Client: Which surface does this minibinder cover on its target, a DUF4348 domain-containing protein from Chryseobacterium?

Target sequence: MEAKEFKSLVLEVTLKCVDRRPEDWFTFNDKMNTHFVQDNYQPQNIRMDKDELPIIECDLDDSYFLITTDRIISINDGIFDSVNFFNMFDFCGTNEKLNYRNTNEELPKVDTLCIKKVDGGKLIAKIDSHYPAFFTKILIYNILVYKKEGRWYLNPGKRDYK

Starting binder: SSSIDRVLQMYIENGPDGAAELLQKAFERNGFELDDSDAKLLVFAANVDEDEFLAMFKEIFPDVSDEEAKKTVKKLFEND

The predicted pose of the binder on its target:
Amino acid sequence: MEAKEFKSLVLEVTLKCVDRRPEDWFTFNDKMNTHFVQDNYQPQNIRMDKDELPIIECDLDDSYFLITTDRIISINDGIFDSVNFFNMFDFCGTNEKLNYRNTNEELPKVDTLCIKKVDGGKLIAKIDSHYPAFFTKILIYNILVYKKEGRWYLNPGKRDYK
Amino acid sequence: SSSIDRVLQMYIENGPDGAAELLQKAFERNGFELDDSDAKLLVFAANVDEDEFLAMFKEIFPDVSDEEAKKTVKKLFEND
């Protein structure tokens, strides 16, 4: 599948999994730093492969996060990491979510993604909290299921028209 | 603590697979069969809020009435 077709399809499938349009998204961060990006967008300090297209980015003060048609990229305090989709194994957990629920304190402004790699190690990324993080986790999950099973789990033909 | 607090603690300690299994057991006790993929999506929704969890619940179980869906989700989020 060509990158442009993959990008269009993964976004279409993921948007059908959620009930909010991007223009209605909310974050607990001070502003929205998470954006869908156009095919011709050139991320700063990221060298894209020939047929690789950017999909979604989050640019925070101390971190950068990018999903492309081939991989997930994080830059945390200047340290580059990536996981190609074929080397992506599953999500992992962080303590941040439980802490805010148990204390009734201010909800976290930034969410942490943790992705286990097949060959060992973990990718850690930061994204705007609430709906941007929720959408992005579903996007990654759809990619993970597609790579494992050759199908979109939340395919429109299976459950999406309710 | 709530059923959701225990699910989220499992997510933190062991990742989404263990959390999804724990959530599946909670759903089975309430009469709902929840497959692995839906359970992981609901674990992700639990970190957002109860309303987003309810929205995802309704997508997964579209034949459940709004009243029953709200009651079930409310019970999962309430302290025991």

Consultant: It covers a patch of aromatic and aliphatic side chains, largely on helices, bordered by a strand, loops and several charged residues. All structures and binding effects here are predictions, not experimental findings. Each variant changes one binder residue and is compared with the parent, the best design so far.

Client: What happens with Glu52 to Asn, in helix 4?

Consultant: Predicted affinity falls sharply. Glu52 forms a salt bridge with target Arg20 and rests against target Tyr131, whereas the variant has no reliable bound position. The acid's attraction to the arginine probably outweighs its repulsion from nearby target Asp19.

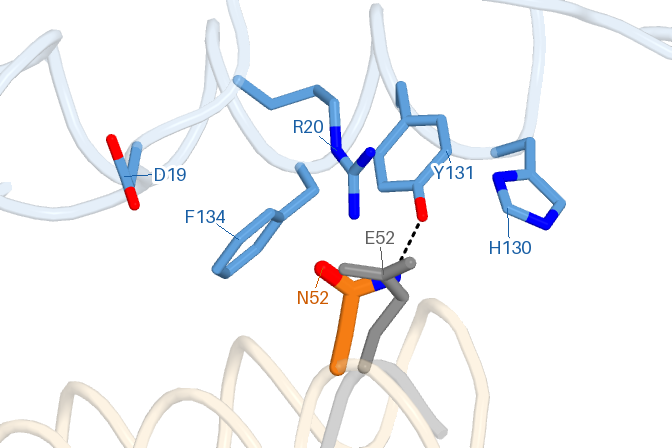
Glu52 to Asn, with the old side chain gray, the new one orange, and target residues including Asp19, Arg20 and Tyr131 blue. In every panel, a dashed line is a polar contact in that particular model; some don't hold up in repeat predictions, and the text doesn't count them.

Client: And Phe44 to Trp, in helix 3?

Consultant: This is computed to be highly unfavorable. Phe44 nestles among target Phe91, Lys137 and Tyr141. The larger indole may not fit that space, though the variant's placement is too uncertain to tell.

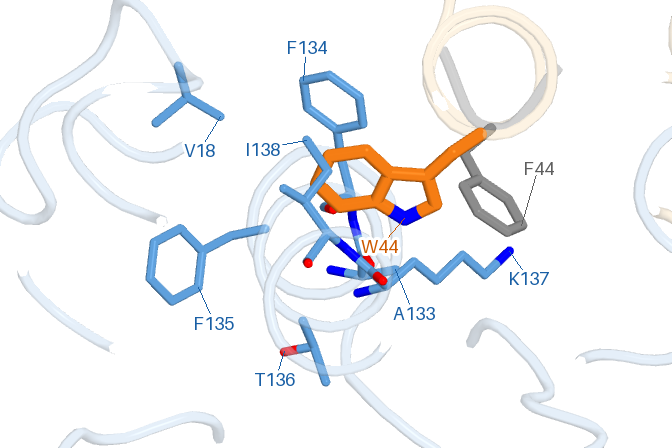
Phe44 to Trp, overlaid on the parent's pose near target Phe134, Lys137 and Ile138.

Client: What about Phe77 to His, in the loop near the C-terminus?

Consultant: Predicted binding is much weaker, and no dependable complex emerges. Phe77 only grazes target Arg101, so its contacts explain little. It may help hold the binder's own fold together.

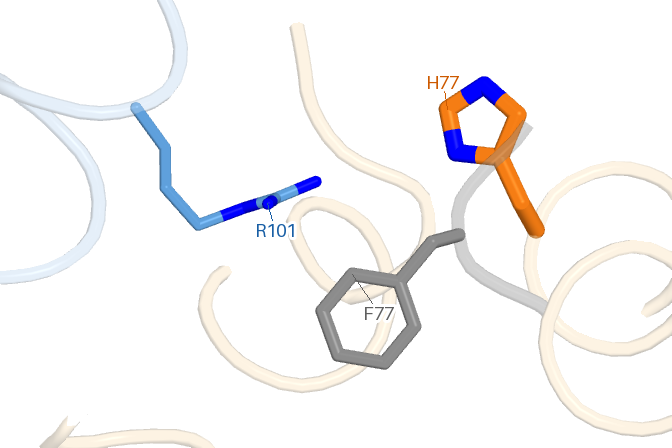
Phe77 to His, overlaid on the parent's pose near target Arg101.

Client: How does Ala45 to Lys fare, in helix 3?

Consultant: It is strongly disfavored by the calculation. Ala45's methyl group lies against target Phe134, and with lysine the binder cannot be placed reliably. A long, charged side chain probably suits this close, nonpolar contact poorly.

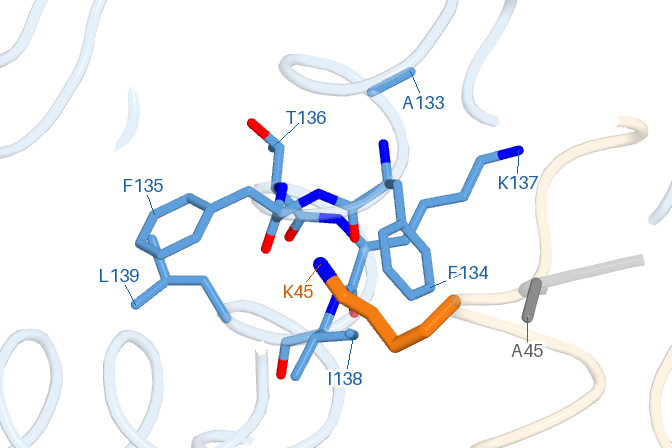
Ala45 to Lys, overlaid on the parent's pose near target Phe134 and Ile138.

Client: On the same helix, Asn47 to Trp?

Consultant: Predicted affinity falls steeply. Asn47 just brushes target Tyr100 and Lys137, and the variant has no convincing docked arrangement. A bulky ring may be hard to accommodate at this polar edge.

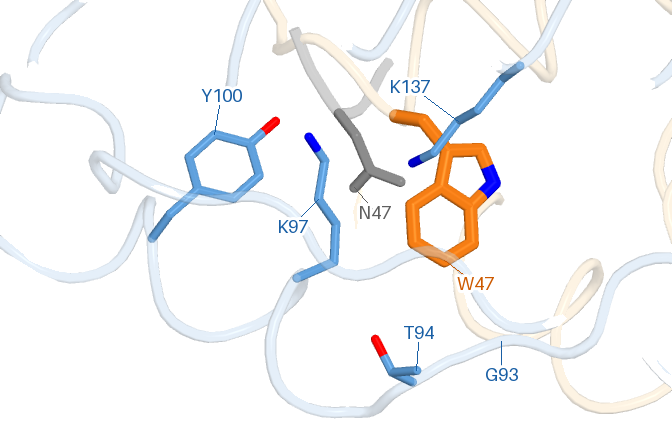
Asn47 to Trp, with target Lys97, Tyr100 and Lys137.

Client: What does Pro16 to Ala do, in helix 2?

Consultant: Predicted affinity rises, and this variant becomes the parent. Pro16 simply leans on target Phe91, while Ala16's backbone hydrogen bonds to target Asp90 and to the backbone of Phe91. Proline lacks an amide hydrogen and constrains the chain, so a small, ordinary residue plausibly allows this pairing. Binder Tyr11 also gains contact with target Phe91 and a backbone bond with target Gly93, which binder Ile12 now touches.

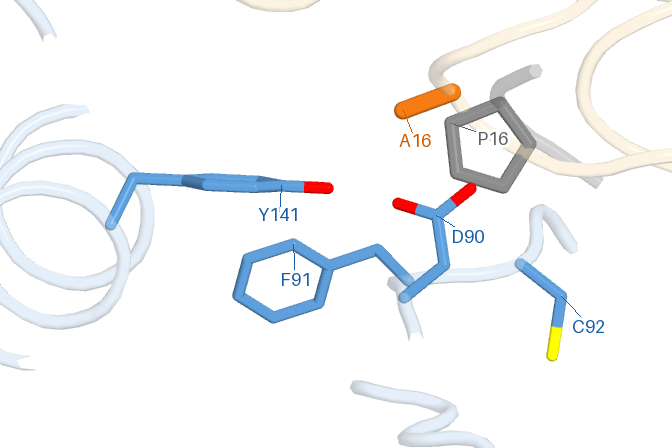
Pro16 to Ala, with target Asp90 and Phe91.

Client: Back in helix 3, what about Asp38 to Ile?

Consultant: The change is computed to be very unfavorable. Asp38 pairs with target Arg159, a salt bridge that isoleucine cannot make. The variant's binding position is unresolved, suggesting that this charge pair helps anchor the helix.

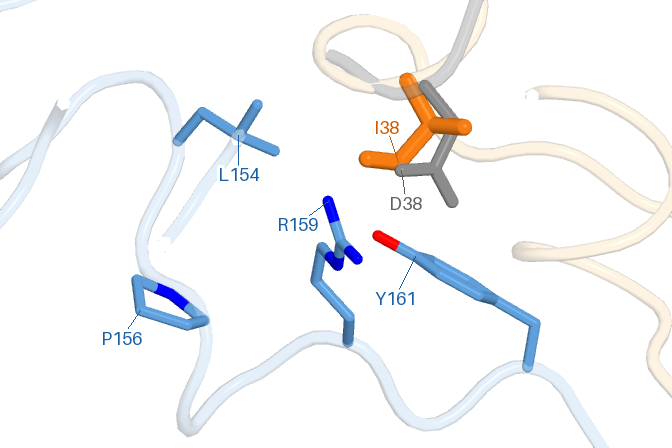
Asp38 to Ile, with target Pro156 and Arg159.

Client: And Glu68 to Ile, in helix 5?

Consultant: Predicted binding is weaker. Neither side chain touches the target consistently, so the contacts leave this unexplained.

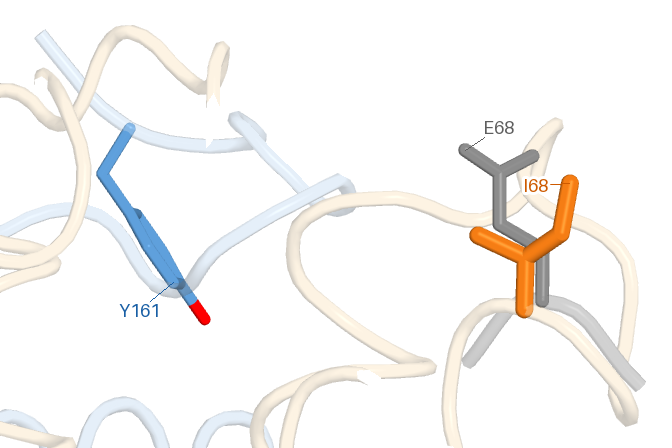
Glu68 to Ile, with target Tyr161.

Client: In helix 1, how does Tyr11 to Ala compare?

Consultant: Predicted affinity falls a long way. Tyr11 lies across target Phe91, Cys92 and Gly93, pairing backbones with the glycine, which alanine hardly reaches. Binder Ala16 and Asp17 also lose backbone bonds to target Phe91 and Asp90 respectively, and binder Glu52 loses its salt bridge with target Arg20. The ring seems to help seat the whole binder.

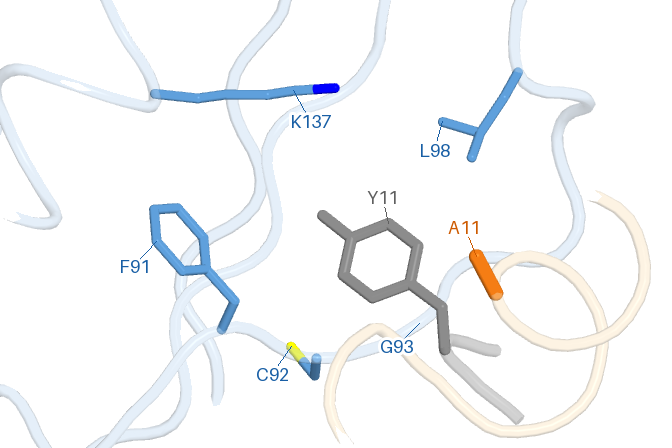
Tyr11 to Ala, with target Phe91, Cys92 and Gly93.

Client: What about Ser37 to His, in helix 3?

Consultant: Predicted binding is much stronger, making this the new parent. Ser37 touches only target Tyr153. Histidine keeps that contact, packs against target Tyr141 and Val145, and hydrogen bonds to target Tyr141 and Glu149. Its ring offers both a flat face and polar nitrogens, apparently filling space that serine leaves open. The gain comes despite binder Glu59 now lying near the like-charged target Asp19.

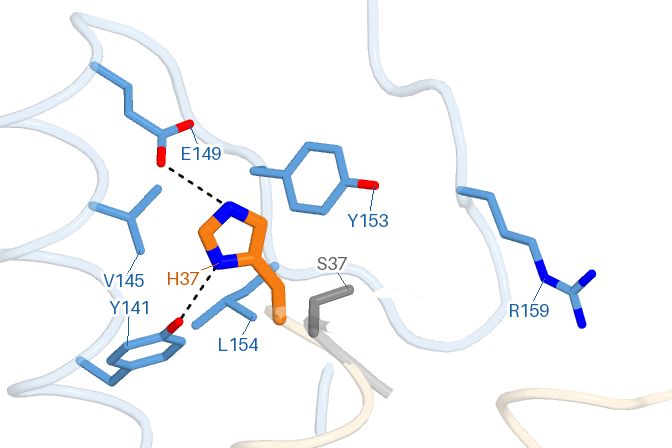
Ser37 to His, with target Tyr141, Val145, Glu149 and Tyr153.

Client: And Asn14 to Asp, in helix 1?

Consultant: Predicted affinity is essentially unchanged, so the parent stays. Both residues hydrogen bond to target Lys116 through their backbone, which may be why the side chain matters little. Binder Leu41 and Met56 lose contact with target Pro156 at no evident cost.

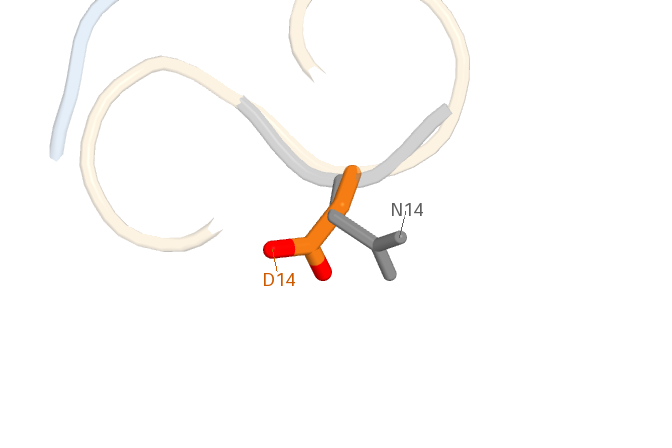
Asn14 to Asp, with no target residue close enough to draw.

Client: Earlier in that helix, Ile4 to Thr?

Consultant: The calculation strongly disfavors it. Ile4 only skims target Arg101, and threonine has no lasting contact. Binder Leu8 now meets that arginine, but binder Tyr11 and Asn14 lose their backbone bonds to target Gly93 and Lys116. A smaller, more polar residue may unsettle helix 1.

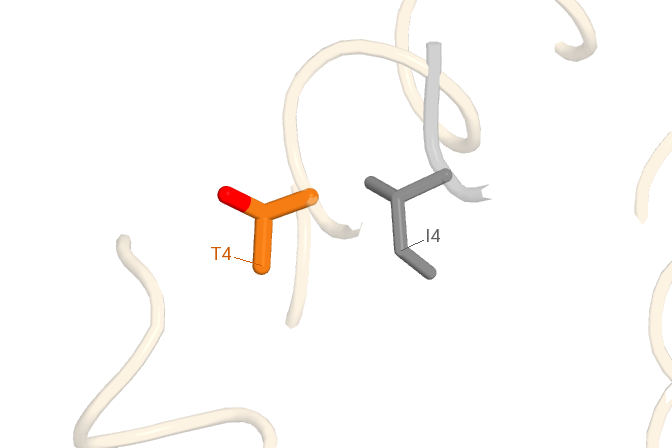
Ile4 to Thr, with the parent overlaid on the variant's pose and no target residue in range.

Client: What happens with Ala16 to Arg?

Consultant: Predicted binding is far weaker. Arginine gains a salt bridge with target Asp90 and still touches target Phe91, but gives up alanine's backbone bonds to both. Binder Tyr11, Asn14 and Asp17 lose backbone bonds too, although binder Leu41 and Val48 gain contacts with target Tyr141 and Tyr131. The long side chain probably keeps the two backbones from approaching closely.

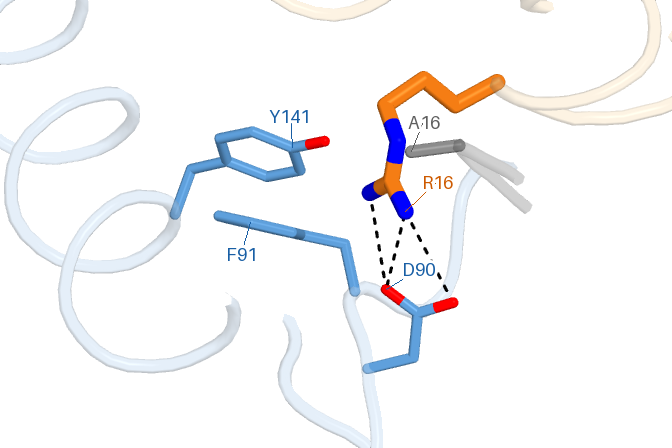
Ala16 to Arg, with target Asp90, Phe91 and Tyr141.

Client: How about Ser2 to Asp, in the N-terminal loop?

Consultant: Predicted affinity falls. Ser2 hydrogen bonds to target Arg101, while aspartate finds no stable partner despite its complementary charge. Binder Asn14 also loses its bond to target Lys116, and both losses may contribute.

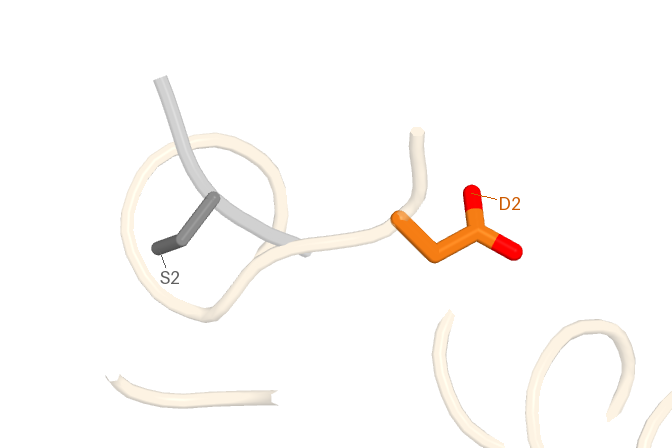
Ser2 to Asp, with the parent overlaid on the variant's pose and no target residue near enough to show.

Client: And Leu41 to Met, in helix 3?

Consultant: It is computed to be about neutral, and leucine stays. Both touch target Ile138, with methionine trading target Pro156 for Tyr141 and Tyr153, while binder Gln9 picks up target Leu98. This hydrophobic spot appears to accept either shape.

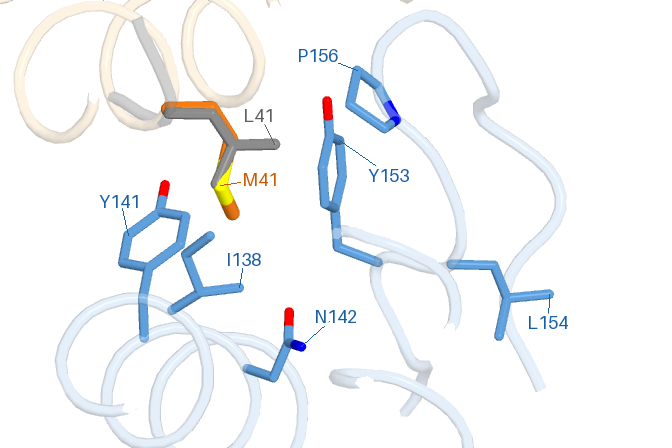
Leu41 to Met, with target Ile138, Tyr141, Tyr153 and Pro156.

Client: What does Phe44 to Leu do?

Consultant: Predicted binding is greatly weakened. In this parent, Phe44 contacts target Phe91, Phe134, Lys137 and Tyr141. Leucine gains target Ile138 but loses the Phe134 and Tyr141 rings. New contacts from binder Leu41 to target Tyr141 and binder Asn47 to target Lys137 do not compensate. Taken with tryptophan, this suggests a site suited to an aromatic ring of phenylalanine's size.

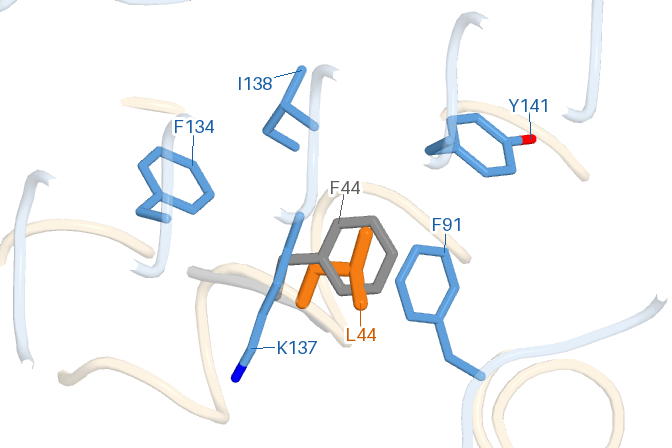
Phe44 to Leu, with target Phe91, Phe134, Lys137, Ile138 and Tyr141.

Client: How does Asn47 to Glu fare?

Consultant: It is favored by the calculation and carried forward. In this parent, Asn47 makes a backbone hydrogen bond to target Lys97; glutamate instead forms a salt bridge with target Lys137. A flexible acid plausibly suits this lysine-lined edge where bulky tryptophan does not. Binder Glu59 also no longer sits close to target Asp19.

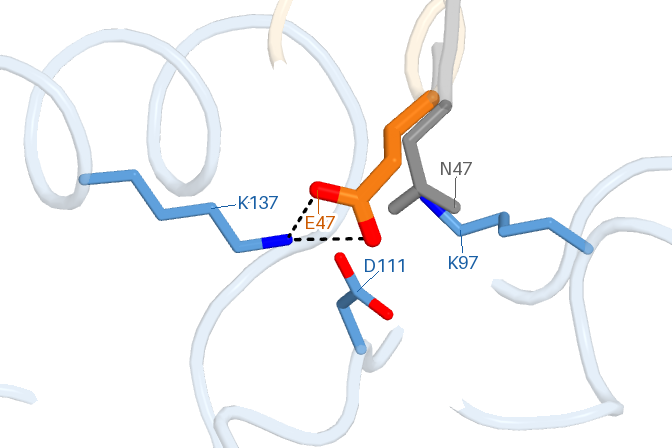
Asn47 to Glu, with target Lys97, Asp111 and Lys137.

Client: Which design is best overall?

Consultant: The one combining Pro16 to Ala, Ser37 to His and Asn47 to Glu. Its predicted binding is much stronger than the starting binder's, and its interface is modelled with confidence.

Final binder: SSSIDRVLQMYIENGADGAAELLQKAFERNGFELDDHDAKLLVFAAEVDEDEFLAMFKEIFPDVSDEEAKKTVKKLFEND

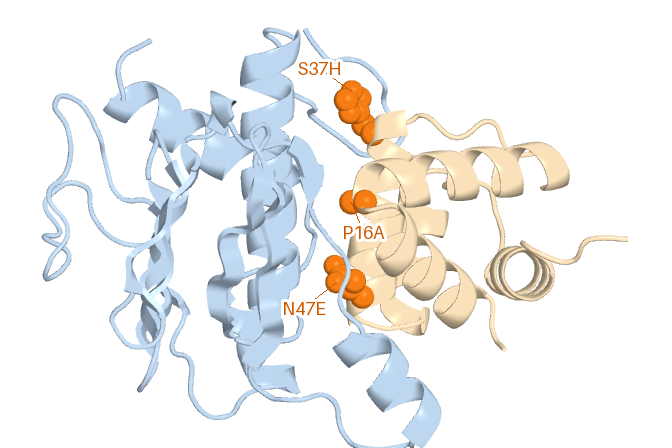
The final complex, with the target pale blue, the binder pale orange, and binder Ala16, His37 and Glu47 as orange spheres.

Client: So what does this target want from a binder?

Consultant: The predictions favor a closely fitted nonpolar center on binder helix 3: Phe44 among the target's aromatic rings, small Ala45 against target Phe134, and leucine or methionine at position 41. Around it, they favor binder His37, which both packs and hydrogen bonds, and acids at binder positions 38, 47 and 52, facing target Arg159, Lys137 and Arg20 respectively. Along target Asp90 to Gly93, they favor binder Tyr11's ring and a small Ala16 whose backbone is free to pair.

They disfavor extra bulk at binder positions 16 and 45, a larger or smaller side chain at 44, tryptophan at 47, and removing the paired acids. They also favor keeping binder Ser2, Ile4, Glu68 and Phe77, since even residues with little or no target contact can matter to predicted binding.